Side-chain swaps in a minibinder against a rotifer F-box protein

The site on the F-box domain-containing protein of Rotaria sp. Silwood2 posed a mixed chemical problem. It presented a strand whose backbone needed hydrogen-bond partners, next to a helix whose hydrophobic face was flanked by an acidic and a basic side chain. A binder had to bury the nonpolar surface while accommodating these polar groups.

The target sequence was: MNSLESLHISDTPSDILIPVLIKLAGLPRLFSLSICTFKTFKHLHEIYQLILALPNLKSSKISGYSNKSLIQLPMATNEQRSTIEYFSTDHHLTLKQLVAFLSYTPQLRRLYHAHTDLDTNFCGKF

The starting minibinder, 92 residues long, was: EKEVRYYVSADEESQEELEELIDREFERELKKVEELRKEGLSEEEIFREKAYAVISVFLDLIKDGEIEVKEMYMKYDPDGFVVYINAKLSEN

Structure prediction before any mutation:
């Protein structure tokens, strides 16, 4: 029985993070994934696509610095439906990006974006 | 020098057996990283290969059902890379 339900990833560079996210697709019980960093994300569009492709994920958070032009997410196909119900990010999404994100998340109940980081624990604020 | 570390928390009954299983799997994977050193990888590249190897061992053990882990945490910091798990051996 595959047991891992929650994974927290702090300050991990994208060149390690991306292969890890690919490997997570084999974990059918991973329900919660939190990724945060003090540094600028590289390859943010790939990271978003990999998270949205994870099976059975219910809750996800991704926070850190980004160039907002790096999020290039096409409209989802019928095969690209995520199970995510709760998503949190501090990245600014344009209206076009938000519409695209929502096309992947038909089960979404709550979306937290923009700066809700007053008193929040970003990775390096411990 | 940067270092890859892990910390396994388990009940007293299984702690030693879990450590032995994990150490065996790590020895196998770390030999592969050592062979990469001969190919001229930088110290930073070797460190990243070690970090991925540690993560991969834990994820493979979980996927194969050898250990049960509910929550896993990993962190890259100035002194290295660390993985924390709370685990127990899967029942036969």
């Amino acid at each position: 029985m595959n047991s891992l339900e929650s994974l927290h990833i702090s300050d991990t560079p994208s060149d390690i993070l991306i292969p890890v996210l690919i490997k997570l697709a084999g974990l059918p019980r991973l329900f919660s994934l939190s990724i945060c960093t003090f540094k600028t994300f590289k390859h943010l569009h790939e990271i978003y696509q990999l998270i949205l492709a994870l099976p059975n994920l219910k809750s996800s958070k991704i926070s850190g610095y980004s160039n907002k032009s790096l999020i290039q997410l096409p409209m989802a196909t019928n095969e690209q439906r995520s199970t995510i119900e709760y998503f949190s990010t501090d990245h600014h999404l344009t209206l076009k990006q938000l519409v695209a994100f929502l096309s992947y998340t038909p089960q979404l109940r709550r979306l937290y974006h923009a700066h809700t980081d007053l008193d929040t624990n970003f990775c390096g604020k411990f | 020098e940067k270092e890859v570390r892990y910390y396994v928390s388990a009940d007293e009954e299984s702690q030693e057996e879990l450590e032995e299983l994990i150490d065996r799997e790590f020895e196998r994977e770390l030999k592969k990283v050592e062979e990469l050193r001969k190919e001229g990888l930088s110290e930073e590249e070797i460190f990243r290969e070690k970090a991925y190897a540690v993560i991969s061992v834990f994820l493979d053990l979980i996927k194969d059902g050898e250990i049960e882990v509910k929550e896993m945490y990993m962190k890259y910091d100035p002194d290295g890379f660390v993985v924390y798990i709370n685990a127990k051996l899967s029942e036969n």

All structures and binding outcomes described here were predicted by computation, and none was measured. In the starting model, the binder's second strand paired with the target backbone from Leu4 to Ser10. Its second helix laid Tyr52, Ile55 and Leu59 against the target helix, while binder Arg48 and Asp60 formed salt bridges with target Asp15 and Lys23, respectively. Each mutant was built on and compared with the best design so far, termed the baseline, and swaps were kept only when the mutant ranked better.

The first mutant changed Lys70 to Thr in the binder's second strand, and predicted affinity decreased. Lysine had formed a salt bridge with target Glu5, although it also lay near the like charge of target Arg29. Threonine kept the backbone hydrogen bonds and still touched Glu5, but could not pair with its charge. The attraction had apparently been worth more than the repulsion cost.

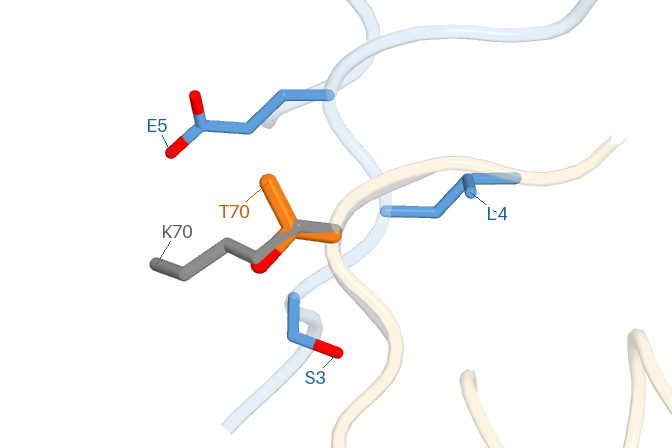
Lys70 to Thr, with the old side chain in gray, the new one in orange, and target Ser3, Leu4 and Glu5 in blue. Dashes in these pictures mark polar contacts in a single prediction; a bond that most other predictions lack is treated as absent in the text.

A mutant combining Ser56 to Gln and Leu59 to Lys in the second helix with Lys70 to Gln ranked worse. Gln56 hydrogen-bonded to target Lys23, and Lys59 to its backbone. However, the leucine's contact with target Leu24 disappeared, as did the salt bridges made by binder Asp60 and Lys70. The new hydrogen bonds probably failed to repay these losses, though no single swap could be blamed.

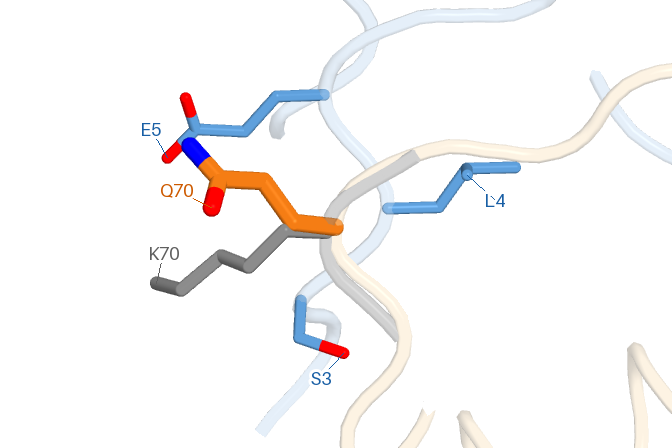
Lys70 to Gln beside target Ser3, Leu4 and Glu5.

With Leu59 to Lys, Asp60 to Glu and Glu71 to Phe, computed binding went down. On the strand, Phe71 added a contact with target His8. On the helix, Lys59 again lacked contact with target Leu24, and Glu60 did not maintain the salt bridge to target Lys23. Conserving a charge did not conserve its interaction, perhaps because the longer glutamate placed it poorly.

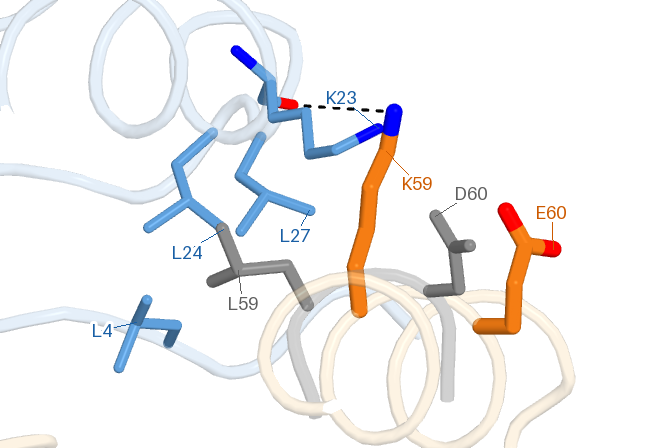
Leu59 to Lys and Asp60 to Glu, with target Leu4, Lys23, Leu24 and Leu27.

Arg48 to Lys together with Tyr73 to Arg gave a predicted gain and became the baseline. In the helix, Lys48 preserved the salt bridge to target Asp15 and the contact with Ile16, but no longer reached Pro13. In the strand, Arg73 stayed against target His8 and lost Ser10. These slightly reduced contacts did not explain the gain.

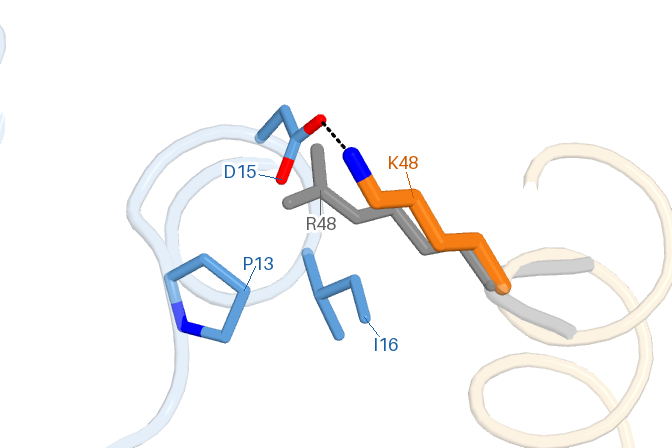
Arg48 to Lys near target Pro13, Asp15 and Ile16.

The mutant carrying Ser56 to Tyr, Met72 to Phe and Tyr76 to Phe ranked far worse. In the baseline, Ser56 had rested against target Lys23, Met72 against target Leu7, and Tyr76 against target Thr12, Pro13 and Ile16. The mutant could not be placed reliably on the target, so its contacts were unknown. Crowding by the new rings at positions 56 or 72 was one possible cause.

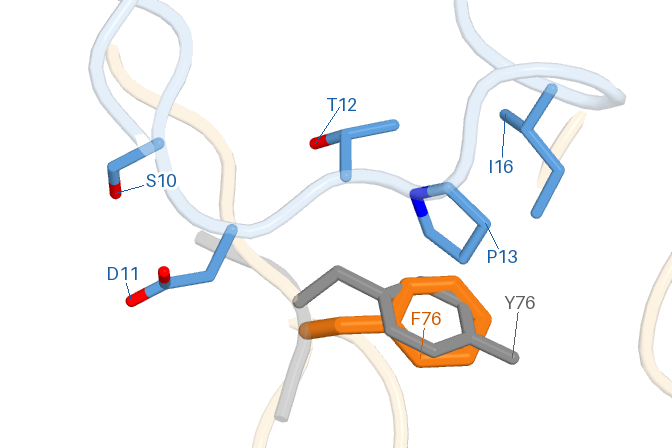
Tyr76 to Phe, with target Ser10 through Pro13 and Ile16.

Ser9 to Glu, in the binder's first strand, left predicted affinity about the same. Neither residue made a lasting contact with the target, so the added charge presumably had little to act on.

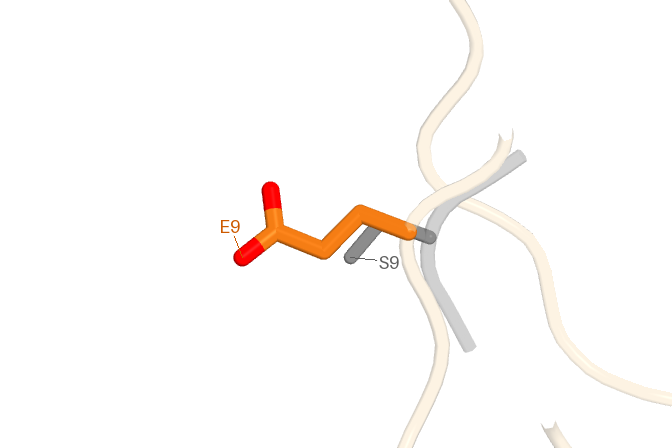
Ser9 to Glu, with no target residue near enough to be drawn.

Tyr52 to Ser with Arg73 to Leu produced a large predicted loss. The tyrosine ring had covered Pro19 and Val20 on the target helix, whereas serine only grazed target Ile16. Leu73 kept the contact with target His8. Uncovering the hydrophobic patch was therefore the likelier cause, although the lost charge at position 73 could have contributed.

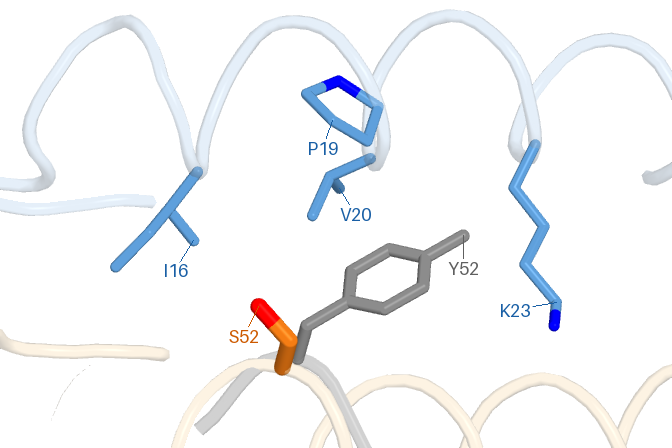
Tyr52 to Ser opposite target Ile16, Pro19, Val20 and Lys23.

When Val57 to Ala, Lys63 to Arg and Tyr76 to Phe were combined, computed binding went up, and all three entered the baseline. Helix position 57 made no stable target contact in either form. Lys63 had brushed target Gly26 and Leu27, while Arg63 lay near the like charge of target Lys23, hardly an obvious benefit. Phe76 kept the tyrosine's backbone hydrogen bond and packing and also touched target Asp11, and binder Ser56 gained a hydrogen bond to target Lys23. Either addition might have helped. The result also suggested that Phe76 alone had not caused the earlier loss of a reliable pose.

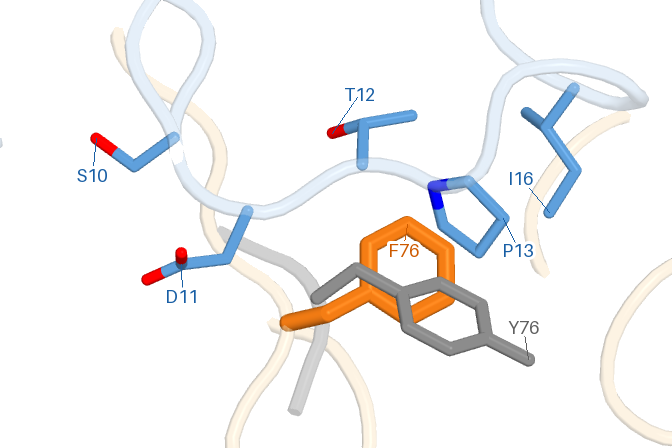
Tyr76 to Phe among target Ser10, Asp11, Thr12, Pro13 and Ile16.

Glu3 to Lys made no appreciable difference to the ranking. This first-strand position of the binder did not engage the target with either charge, and the swap was not kept.

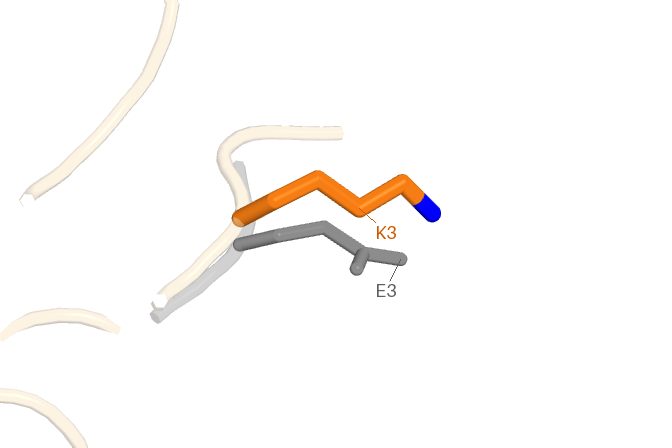
Glu3 to Lys, with no target residue within drawing range.

After Glu68 to Asp, in the second strand, computed binding was essentially unchanged. Glutamate had hydrogen-bonded to target Asn2, which the shorter aspartate scarcely reached. That bond, near the end of the target chain, seemed to contribute little.

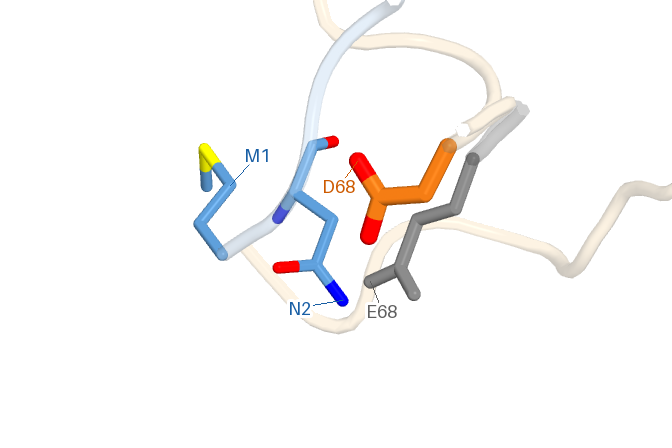
Glu68 to Asp beside target Met1 and Asn2.

Glu68 to Ser paired with Ile85 to Leu ranked about level with the baseline. Serine touched target Asn2 without the hydrogen bond, again suggesting that the bond was dispensable. Position 85, in the binder's third strand, had no persistent target contact before or after.

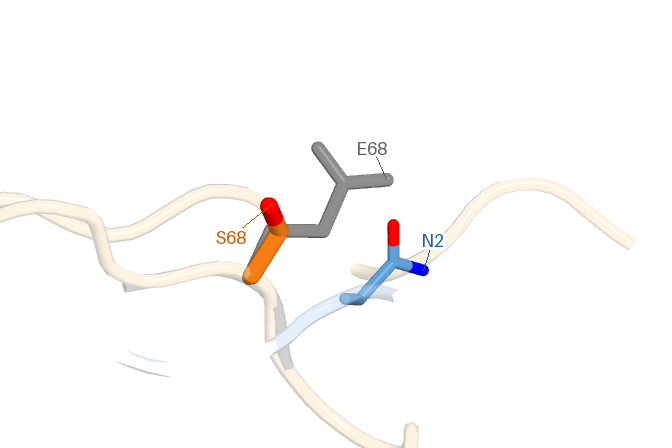
Glu68 to Ser beside target Asn2.

Val69 to Ile, in the second strand, decreased predicted affinity. The backbone hydrogen bond to target Leu4 survived, but the packing against that leucine was lost. Isoleucine is only one carbon larger than valine, so the position appeared sensitive to shape as well as hydrophobicity.

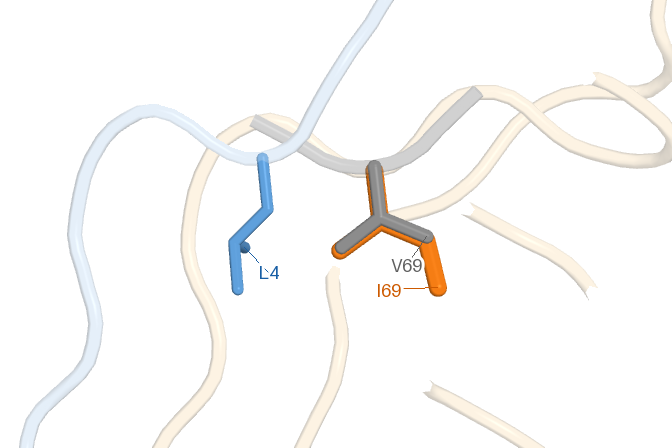
Val69 to Ile next to target Leu4.

The helix swaps Lys48 to Ser and Arg63 to Val were together expected to hurt binding. Serine still touched target Ile16 but gave up the salt bridge and packing with Asp15. Valine removed the like charge near target Lys23 and made only glancing contacts with target Asn2, Gly26 and Leu27. The missing salt bridge was the more plausible cause, though the swaps were not tested separately.

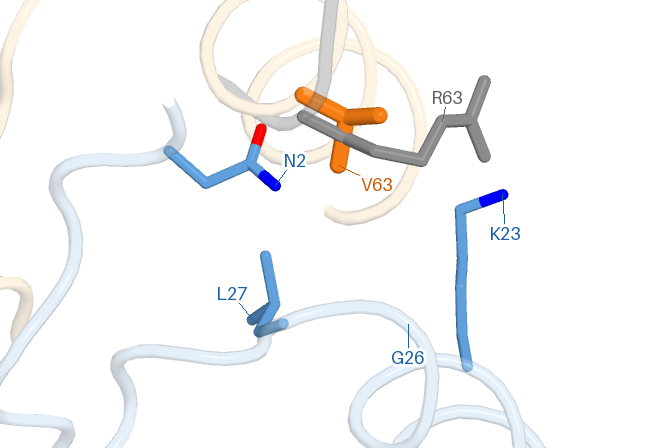
Arg63 to Val, with target Asn2, Lys23, Gly26 and Leu27.

With Phe76 to Met, predicted affinity held roughly steady, and phenylalanine stayed in the baseline. Methionine kept the backbone hydrogen bond to target Ser10 and the contacts with Asp11 and Pro13, but lost Thr12 and Ile16. Binder Phe81 picked up target Thr12, which may have compensated.

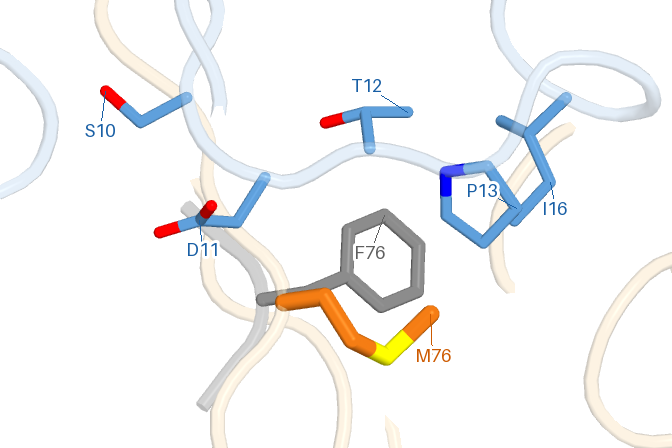
Phe76 to Met, with target Ser10 through Pro13 and Ile16.

Ile62 to Trp, in the second helix, increased predicted affinity and was carried forward. Isoleucine had lain against target Ser3 and Leu4, whereas tryptophan reached Leu27 and Leu30 in the loop beyond the target helix. The strand contacts also shifted. Binder Val69 and Lys70 lost their backbone hydrogen bonds to target Leu4 and Glu5, and binder Glu71 left target Ser6 to hydrogen-bond with His8. Because the swap was made alone, the gain could be assigned to it, and covering the leucines with a broad indole ring probably outweighed the shortened strand pairing.

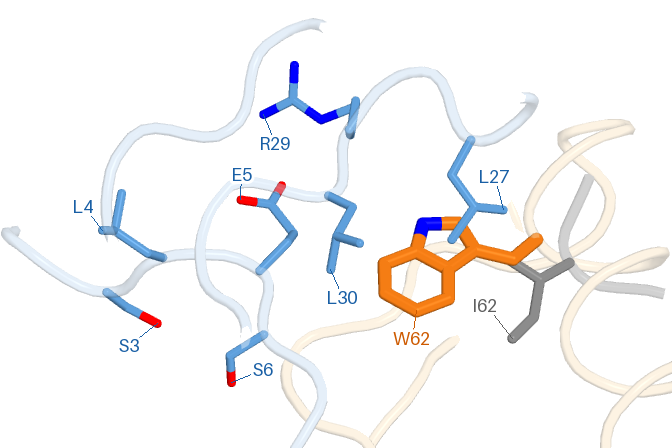
Ile62 to Trp, with target Ser3 through Ser6, Leu27, Arg29 and Leu30.

Glu68 to Asp with Phe76 to Tyr resulted in a predicted loss. Position 68 now had no lasting target contact with either side chain. Tyr76 kept the backbone bond to target Ser10 and the contact with Pro13, but exchanged Thr12 and Ile16 for Asp11. Since Asp68 had been neutral on the previous baseline, the tyrosine was the likelier cause, its hydroxyl perhaps being less suited to this partly nonpolar surface.

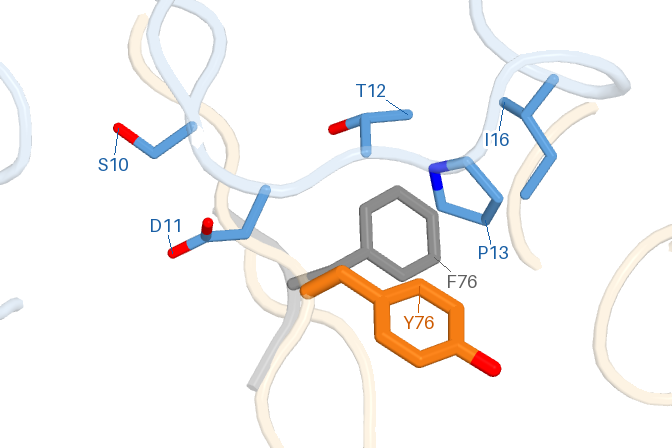
Phe76 to Tyr among target Ser10, Asp11, Thr12, Pro13 and Ile16.

For the mutant with Glu68 to Asp, Val69 to Ala and Phe76 to Tyr, computed binding went down sharply. Asp68 lay near the like charge of target Glu5, Ala69 lost the valine's faint contact with that residue, and Tyr76 retained only target Pro13. Backbone hydrogen bonds to target Ser6 and Ser10 were lost as well. Only Ala69 distinguished this mutant from the preceding one, which tied the further loss to that swap in this setting. Valine favors strand conformations more than alanine does, and may have steadied the binder's pairing edge.

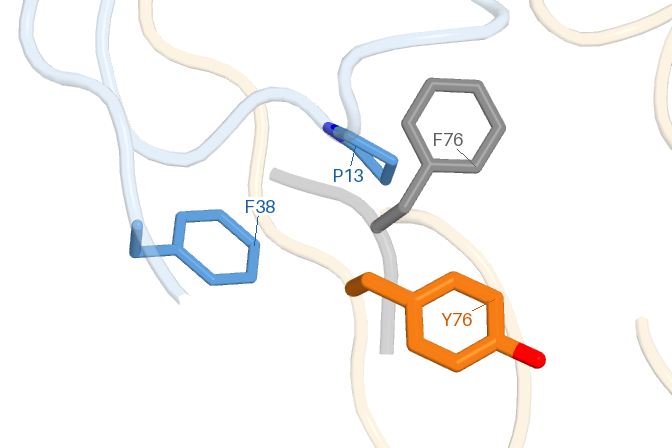
Phe76 to Tyr, with the old binder laid onto the new pose near target Pro13 and Phe38.

The best design overall was thus the mutant that introduced Trp62. It carried Arg48 to Lys, Val57 to Ala, Ile62 to Trp, Lys63 to Arg, Tyr73 to Arg and Tyr76 to Phe. It ranked far better than the starting design, and its interface was predicted with confidence.

Its sequence was: EKEVRYYVSADEESQEELEELIDREFERELKKVEELRKEGLSEEEIFKEKAYAVISAFLDLWRDGEIEVKEMRMKFDPDGFVVYINAKLSEN

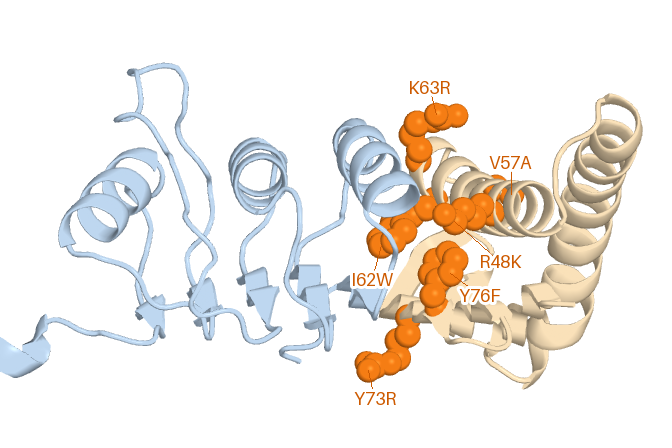
The final complex, with the target in pale blue, the binder in pale orange, and side chains that differ from the start as orange spheres.

Taken together, the predictions favored a binder that paired a strand with the target's edge and covered the neighboring hydrophobic surface with a helix. Binder positions 70, 72, 74 and 76 supplied backbone hydrogen bonds to target Ser6, His8 and Ser10, with binder Met72 and Met74 against target Leu7 and Ile9. Position 76 was best served by a nonpolar side chain, either phenylalanine or methionine, and position 69 by valine. On the binder helix, the favored arrangement placed an aromatic ring at 52 over target Pro19 and Val20, aliphatic residues at 55 and 59, and tryptophan at 62 against target Leu27 and Leu30. Around these lay a positive residue at 48 for target Asp15, and Ser56 and Asp60 for target Lys23.

The predictions disfavored mutants that cut positions 48 or 52 down to serine, put lysine at 59, enlarged Ser56, or replaced Val69 or Lys70, although many of these swaps were seen only in combination. Swaps at binder positions 3, 9, 68 and 85 offered no predicted benefit. In general, the models favored extending hydrophobic coverage while keeping the central strand pairing and the salt bridges to the target helix intact.